Scientist: The target is a transporter from Pseudomonadota, possibly just one domain of it: MIGDANGTIEMNVGTANTLTIPPNSSVAFPISTVINFTQLGAGQTTVTAGVGVTLRNRNGLKTAGQYAMGTLYKRGTDEWVVGGDVSP

The starting binder is a nanobody, numbered sequentially along its chain: QVQLQESGGGLVQAGGSLRLSCAASERTSGIAYMGWFRQAPGREREFLAQISRSGSSTYYAESVKDRTTISRDNAKNTVYLEMNNLNADDTGIYFCAATRFFSDRPGSFFQYWGQGTQVTVSS

The two are predicted to dock like this:
Amino acid sequence: MIGDANGTIEMNVGTANTLTIPPNSSVAFPISTVINFTQLGAGQTTVTAGVGVTLRNRNGLKTAGQYAMGTLYKRGTDEWVVGGDVSP
Amino acid sequence: QVQLQESGGGLVQAGGSLRLSCAASERTSGIAYMGWFRQAPGREREFLAQISRSGSSTYYAESVKDRTTISRDNAKNTVYLEMNNLNADDTGIYFCAATRFFSDRPGSFFQYWGQGTQVTVSS
């Protein structure tokens, strides 16, 4: 009976937009935090680093299309890995 | 984890006002925005308003901005929505929401949602 549901970021925007990953000084997520995201609207989301943040990715930082899902993984204080249904 | 609980819904006469409250859990540090949405039957969820953590920045959807006020009481971790001059189109489930993520698009990137409170506007 856990009242704490994990939050998934819902990007319900009709035009191109950005999801900015905040630095630890602004939002101190614990290391190993995993946050899912889902593009619900038609607009492509680009994941962007906040000041001082390093993003790692294999295939790019833009959602691949409507209903694309992906994951943000905090690996270090200001280091995140982005994965999932993303493209250059 | 952020837990959100809405209250204040119910039956309201057309032309009347709604006043909703959203209590957030003690774990609201790091929240960038809190906001309100609604969903009428058979319709997509609609953004109404959002407010920054400090309360200094508010944004309202154009369709409701002339009759809507969002405010917060940081001591109580509570956000309020007031909407006046209600009509039948305002009937729906009203959701409180929160996000730790900043966005250049108001109403986007919300990640935590309350269970919703029903508001019914009768003529």

How does it sit?

Colleague: Mostly through CDR3. Binder F101 nestles among target I9, L19, P22, F29, I35 and L72, while R100 lies against target V27 and F29. Binder F109 and F110 pair backbones with target E10, which also forms a salt bridge with framework R45. Binder Q1, Q3, Q111 and Y112 meet the target's N-terminal stretch. All structures and binding outcomes here are predictions from modeling, not measurements.

Scientist: What does the first step, R100K/F101H/S103G/F109P, do?

Colleague: It is predicted to weaken binding, and no reliable pose emerges. Histidine puts polarity into F101's hydrophobic pocket, and proline lacks a backbone NH for strand pairing. Either could hurt, but the substitutions aren't separated.

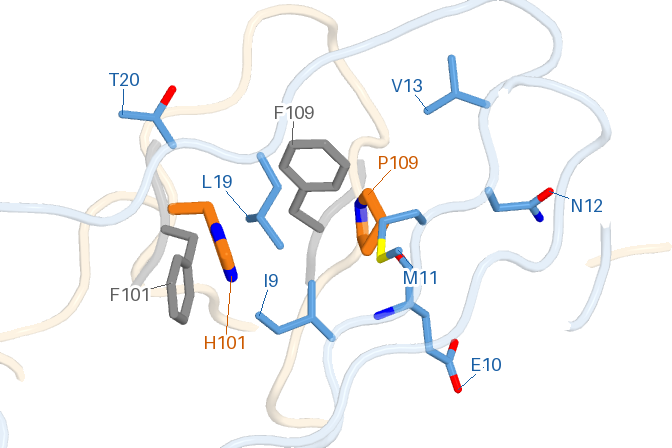
F101H and F109P overlaid on the earlier pose near target I9, E10 and L19, with old side chains gray, new ones orange and target residues blue. Dashes in these pictures mark polar contacts in a single prediction; the description keeps to bonds found in a majority of the models.

Scientist: And R100N/R105I?

Colleague: That underperforms in silico, with uncertain placement. Binder R105 touches target V13 and hydrogen-bonds to T15 and the A16 backbone. Isoleucine's side chain cannot make those bonds, and asparagine shortens R100's reach.

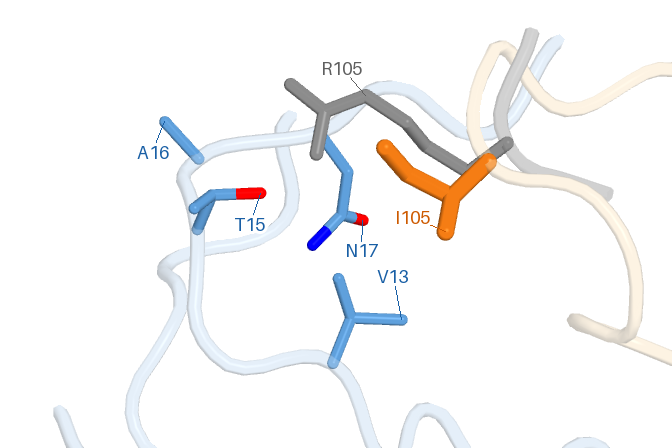
R105I beside target V13, T15, A16 and N17.

Scientist: What about F101Y alone?

Colleague: Predicted binding weakens, and the pose becomes unreliable. Tyrosine adds only a hydroxyl, so I infer that the pocket around target I35 and L72 lacks room or a polar partner for it.

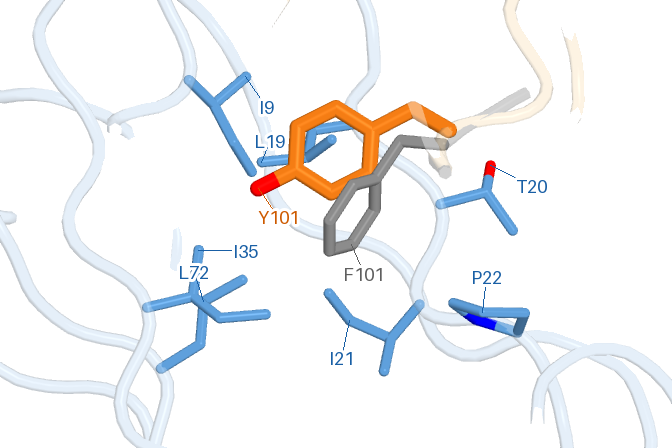
F101Y overlaid on the earlier pose among target I9, L19, I35 and L72.

Scientist: R105I/F109L?

Colleague: It also underperforms in silico, without a dependable pose. Leucine offers less surface than the ring covering target I9, M11, T18 and L19, though R105I could equally be responsible.

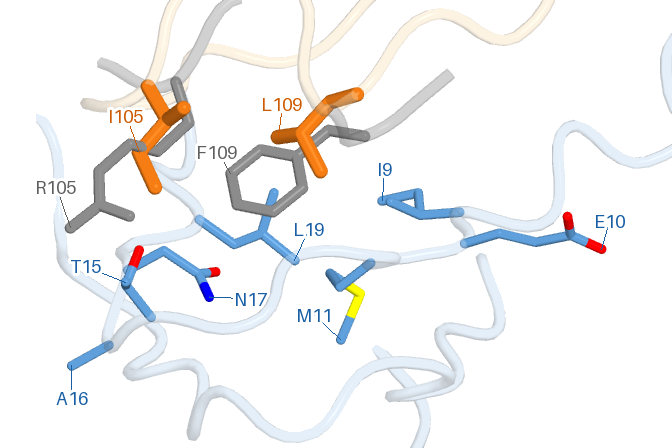
F109L and R105I near target I9, M11, T15 and L19.

Scientist: How does R105V/Y112L compare?

Colleague: Predicted binding is about unchanged. Valine touches target V13 and N17 without arginine's hydrogen bonds, and L112 leaves target G7. Binder Q1, Q3 and R45 lose their contacts, while F102 and D104 bond to the target backbone at T20 and T18, perhaps compensating. The starting design remains the current lead.

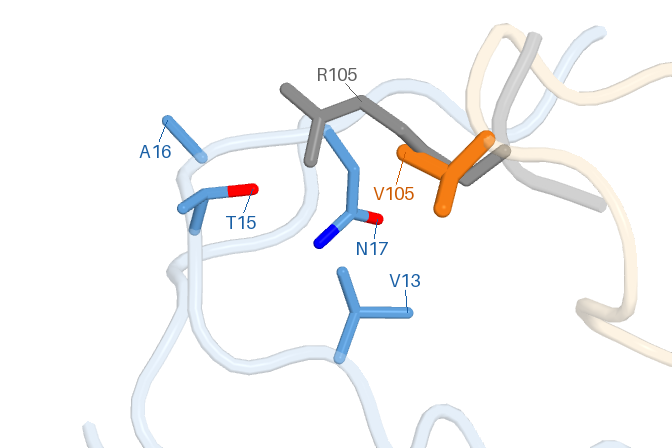
R105V beside target V13 and N17.

Scientist: And R105G?

Colleague: It is predicted to weaken binding, leaving the docking unresolved. Glycine removes the side chain that meets target V13 and may loosen the loop.

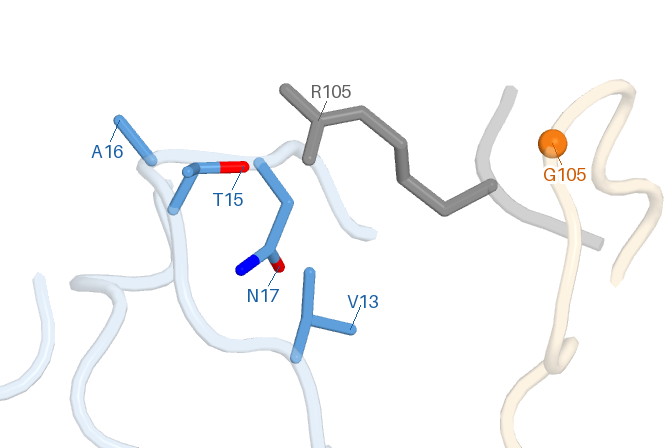
R105G overlaid on the earlier pose near target V13, T15 and A16.

Scientist: What about R100L/D104E?

Colleague: The pair underperforms in silico and yields no trustworthy pose. Leucine might seem suited to target V27 and F29, and binder D104 has no stable contact to lose, so the contacts don't explain this.

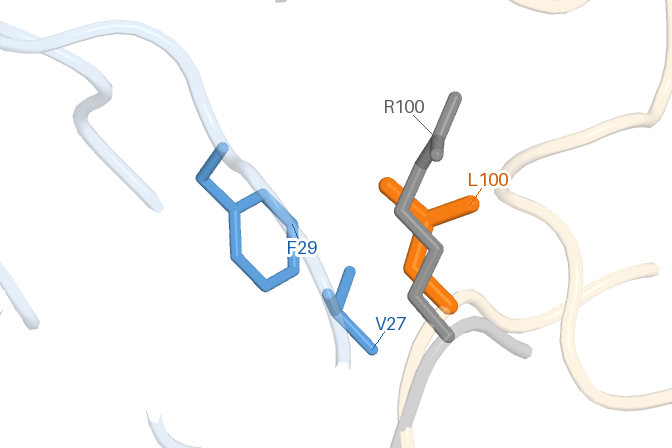
R100L beside target V27 and F29.

Scientist: F102V?

Colleague: That is predicted to strengthen binding and becomes the current lead. Phenylalanine only grazes target S26, and valine makes no lasting contact. Its β-branched shape may favor an extended backbone, but that is conjecture.

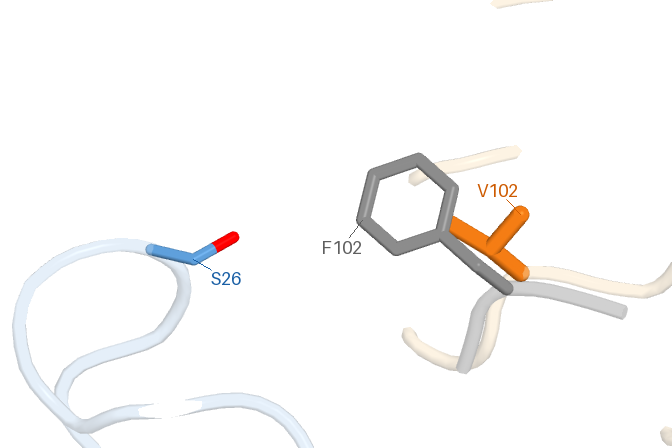
F102V near target S26.

Scientist: What does R105L do on that background?

Colleague: Predicted binding weakens sharply, with no credible pose. Leucine gives up the hydrogen bonds to target T15 and A16, but valine did too, so that cannot be the whole explanation.

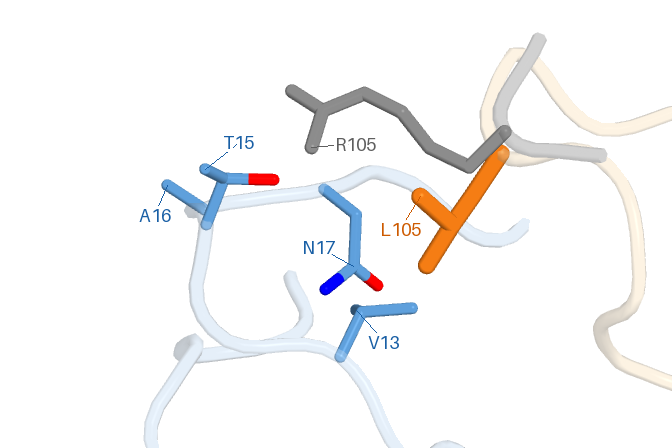
R105L near target V13, T15 and A16.

Scientist: And R105D/F110I?

Colleague: It outperforms by a wide margin in silico and is the new current lead. Binder D105 keeps only the V13 contact, I110 preserves the backbone pairing with target E10, and Y112 adds packing on target N6. Arginine's hydrogen bonds appear dispensable. Isoleucine suits strands, but neither substitution can be credited alone.

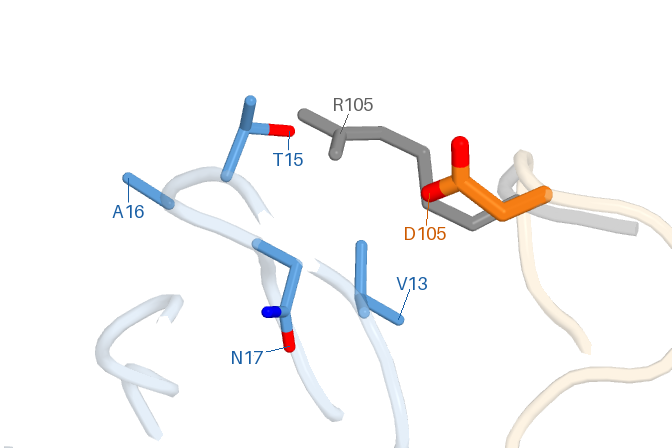
R105D beside target V13, T15 and A16.

Scientist: G30S/D104S?

Colleague: This step underperforms in silico. Position 30, in CDR1, brushes target V27 either way, and neither residue at 104 holds a contact, so the interface offers no clear reason.

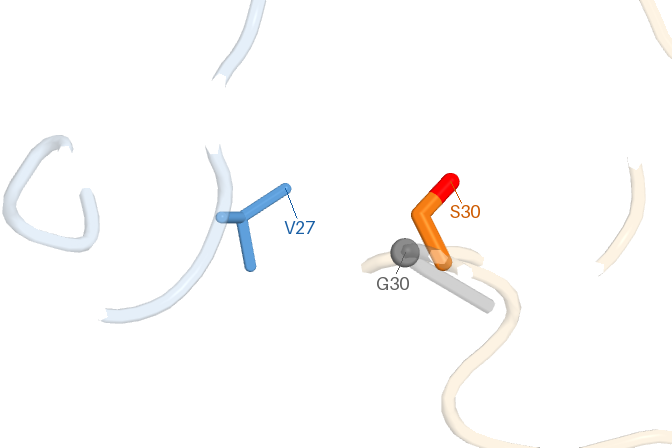
G30S near target V27.

Scientist: How about R27L/F109A?

Colleague: It is predicted to weaken binding. Binder A109 keeps the E10 backbone bond and touches target M11, but loses the ring's packing on I9, N17, T18 and L19. That plausibly outweighs a new hydrogen bond from binder R100 to target N6. Binder position 27 stays unengaged.

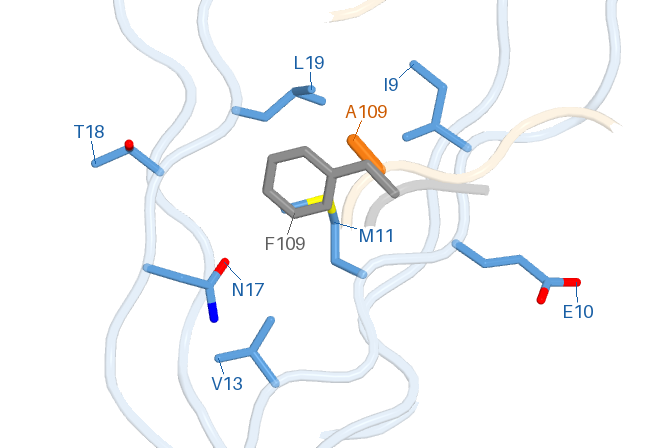
F109A among target I9, E10, M11 and L19.

Scientist: R100Y/Q111Y?

Colleague: It underperforms badly in silico, and its placement is doubtful. Binder R100 rests on target F29, while Q111 packs against G7 and I9 and bonds to the G7 backbone. Bulky rings may not fit where these flexible side chains do.

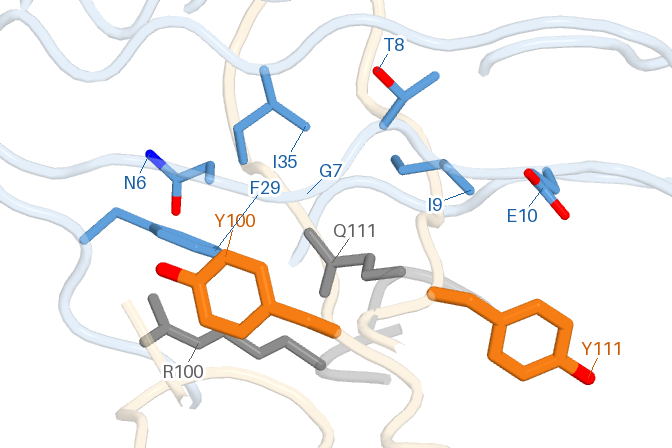
Q111Y and R100Y overlaid on the earlier pose near target G7, I9 and F29.

Scientist: And R27L/Y112F?

Colleague: Predicted binding holds about level, so the current lead stands. Phenylalanine covers target N6 and G7 as tyrosine does, suggesting the hydroxyl is unnecessary, although binder Q111 loses its G7 bond and I9 packing.

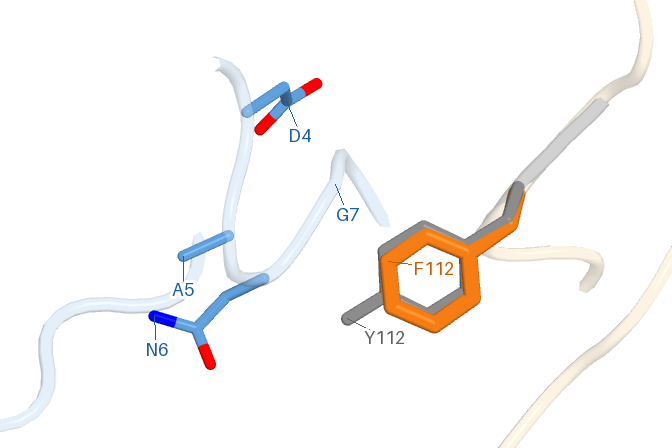
Y112F beside target N6 and G7.

Scientist: What about D105M/F109H/I110R/Y112E?

Colleague: A large drop in binding is predicted, with no settled pose. Polar or charged groups replace hydrophobic or aromatic residues along the target's N6 to M11 stretch, and binder 105 loses its charge. The cause can't be singled out.

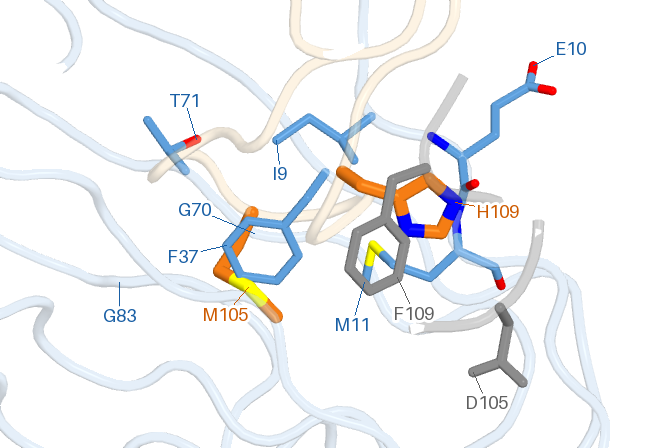
F109H and D105M overlaid on the earlier pose near target I9, E10 and M11.

Scientist: S108G/Y112F?

Colleague: This outperforms in silico and becomes the current lead. Binder S108 only skims the target, whereas G108 pairs backbones with target N12, perhaps through glycine's conformational freedom. F112 keeps the N6 and G7 contacts, though binder F101 slips off target P22. Y112F's earlier neutral showing points toward glycine, without isolating it.

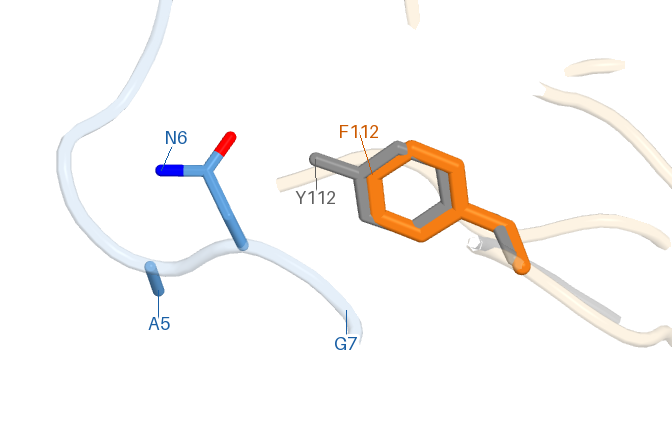
Y112F beside target A5, N6 and G7.

Scientist: And G30S/A32I/D104S/F109A?

Colleague: Together they are predicted to strengthen binding, and all carry forward. Binder S104 now packs on target T18 and bonds to its backbone, while A109 surrenders the ring's broad packing. S30 and I32 graze target V27, binder R53 reaches the S26 backbone, and F101 gains target I21 and P22. The G108 bond and F112's N6 contact disappear. G30S, D104S and F109A all appeared in losing steps, so context seems to matter.

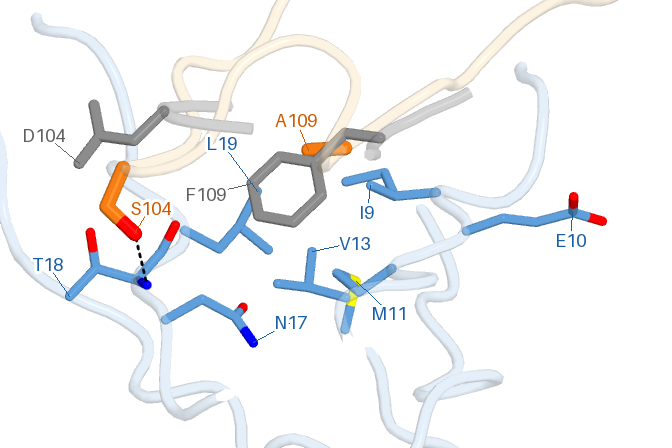
F109A and D104S near target I9, E10, T18 and L19.

Scientist: What does reverting with I32A do?

Colleague: It underperforms in silico, so isoleucine stays. The light V27 contact goes, along with R53's bond to target S26. Binder Q1, Q111 and F112 pick up target A5 or N6, while F112 leaves G7. I infer that I32 helps position the loops.

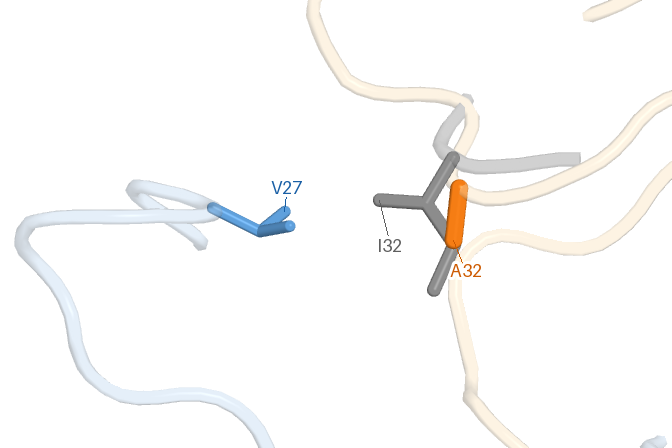
I32A near target V27.

Scientist: Which design is best overall?

Colleague: The one carrying G30S/A32I/F102V/D104S/R105D/S108G/F109A/F110I/Y112F. It far outperforms the start in silico, with a confidently modeled interface.

Its sequence is: QVQLQESGGGLVQAGGSLRLSCAASERTSSIIYMGWFRQAPGREREFLAQISRSGSSTYYAESVKDRTTISRDNAKNTVYLEMNNLNADDTGIYFCAATRFVSSDPGGAIQFWGQGTQVTVSS

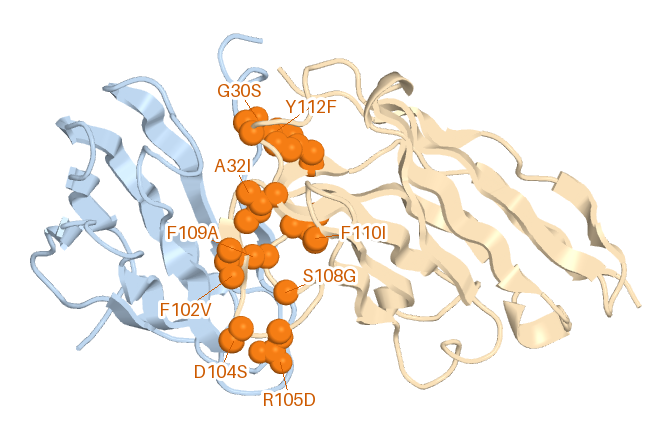
The final complex, with target pale blue, binder pale orange and side chains that differ from the start as orange spheres.

Scientist: So what does this target want from a binder?

Colleague: The predictions favor a hydrophobic anchor flanked by backbone pairing. Keep phenylalanine at binder 101, in the pocket of target I9, L19, I21, P22, F29, I35 and L72. Binder V102, S104 and I110 pair with target T20, T18 and E10, so β-branched or small side chains seem suitable there.

Around that core, the predictions favor R100 against target N6 and F29, Q111 and an aromatic 112 at G7, and aspartate at 105 beside V13. Binder R53 and W113 add hydrogen bonds to target S26 and E10, with I32 apparently in support.

Avoid polar rings at 101 and glycine or leucine at 105. Be wary of replacing R100, since every variant doing so fares worse, though always with other substitutions. Shrinking F109 is favored only alongside the accompanying changes at 30, 32 and 104.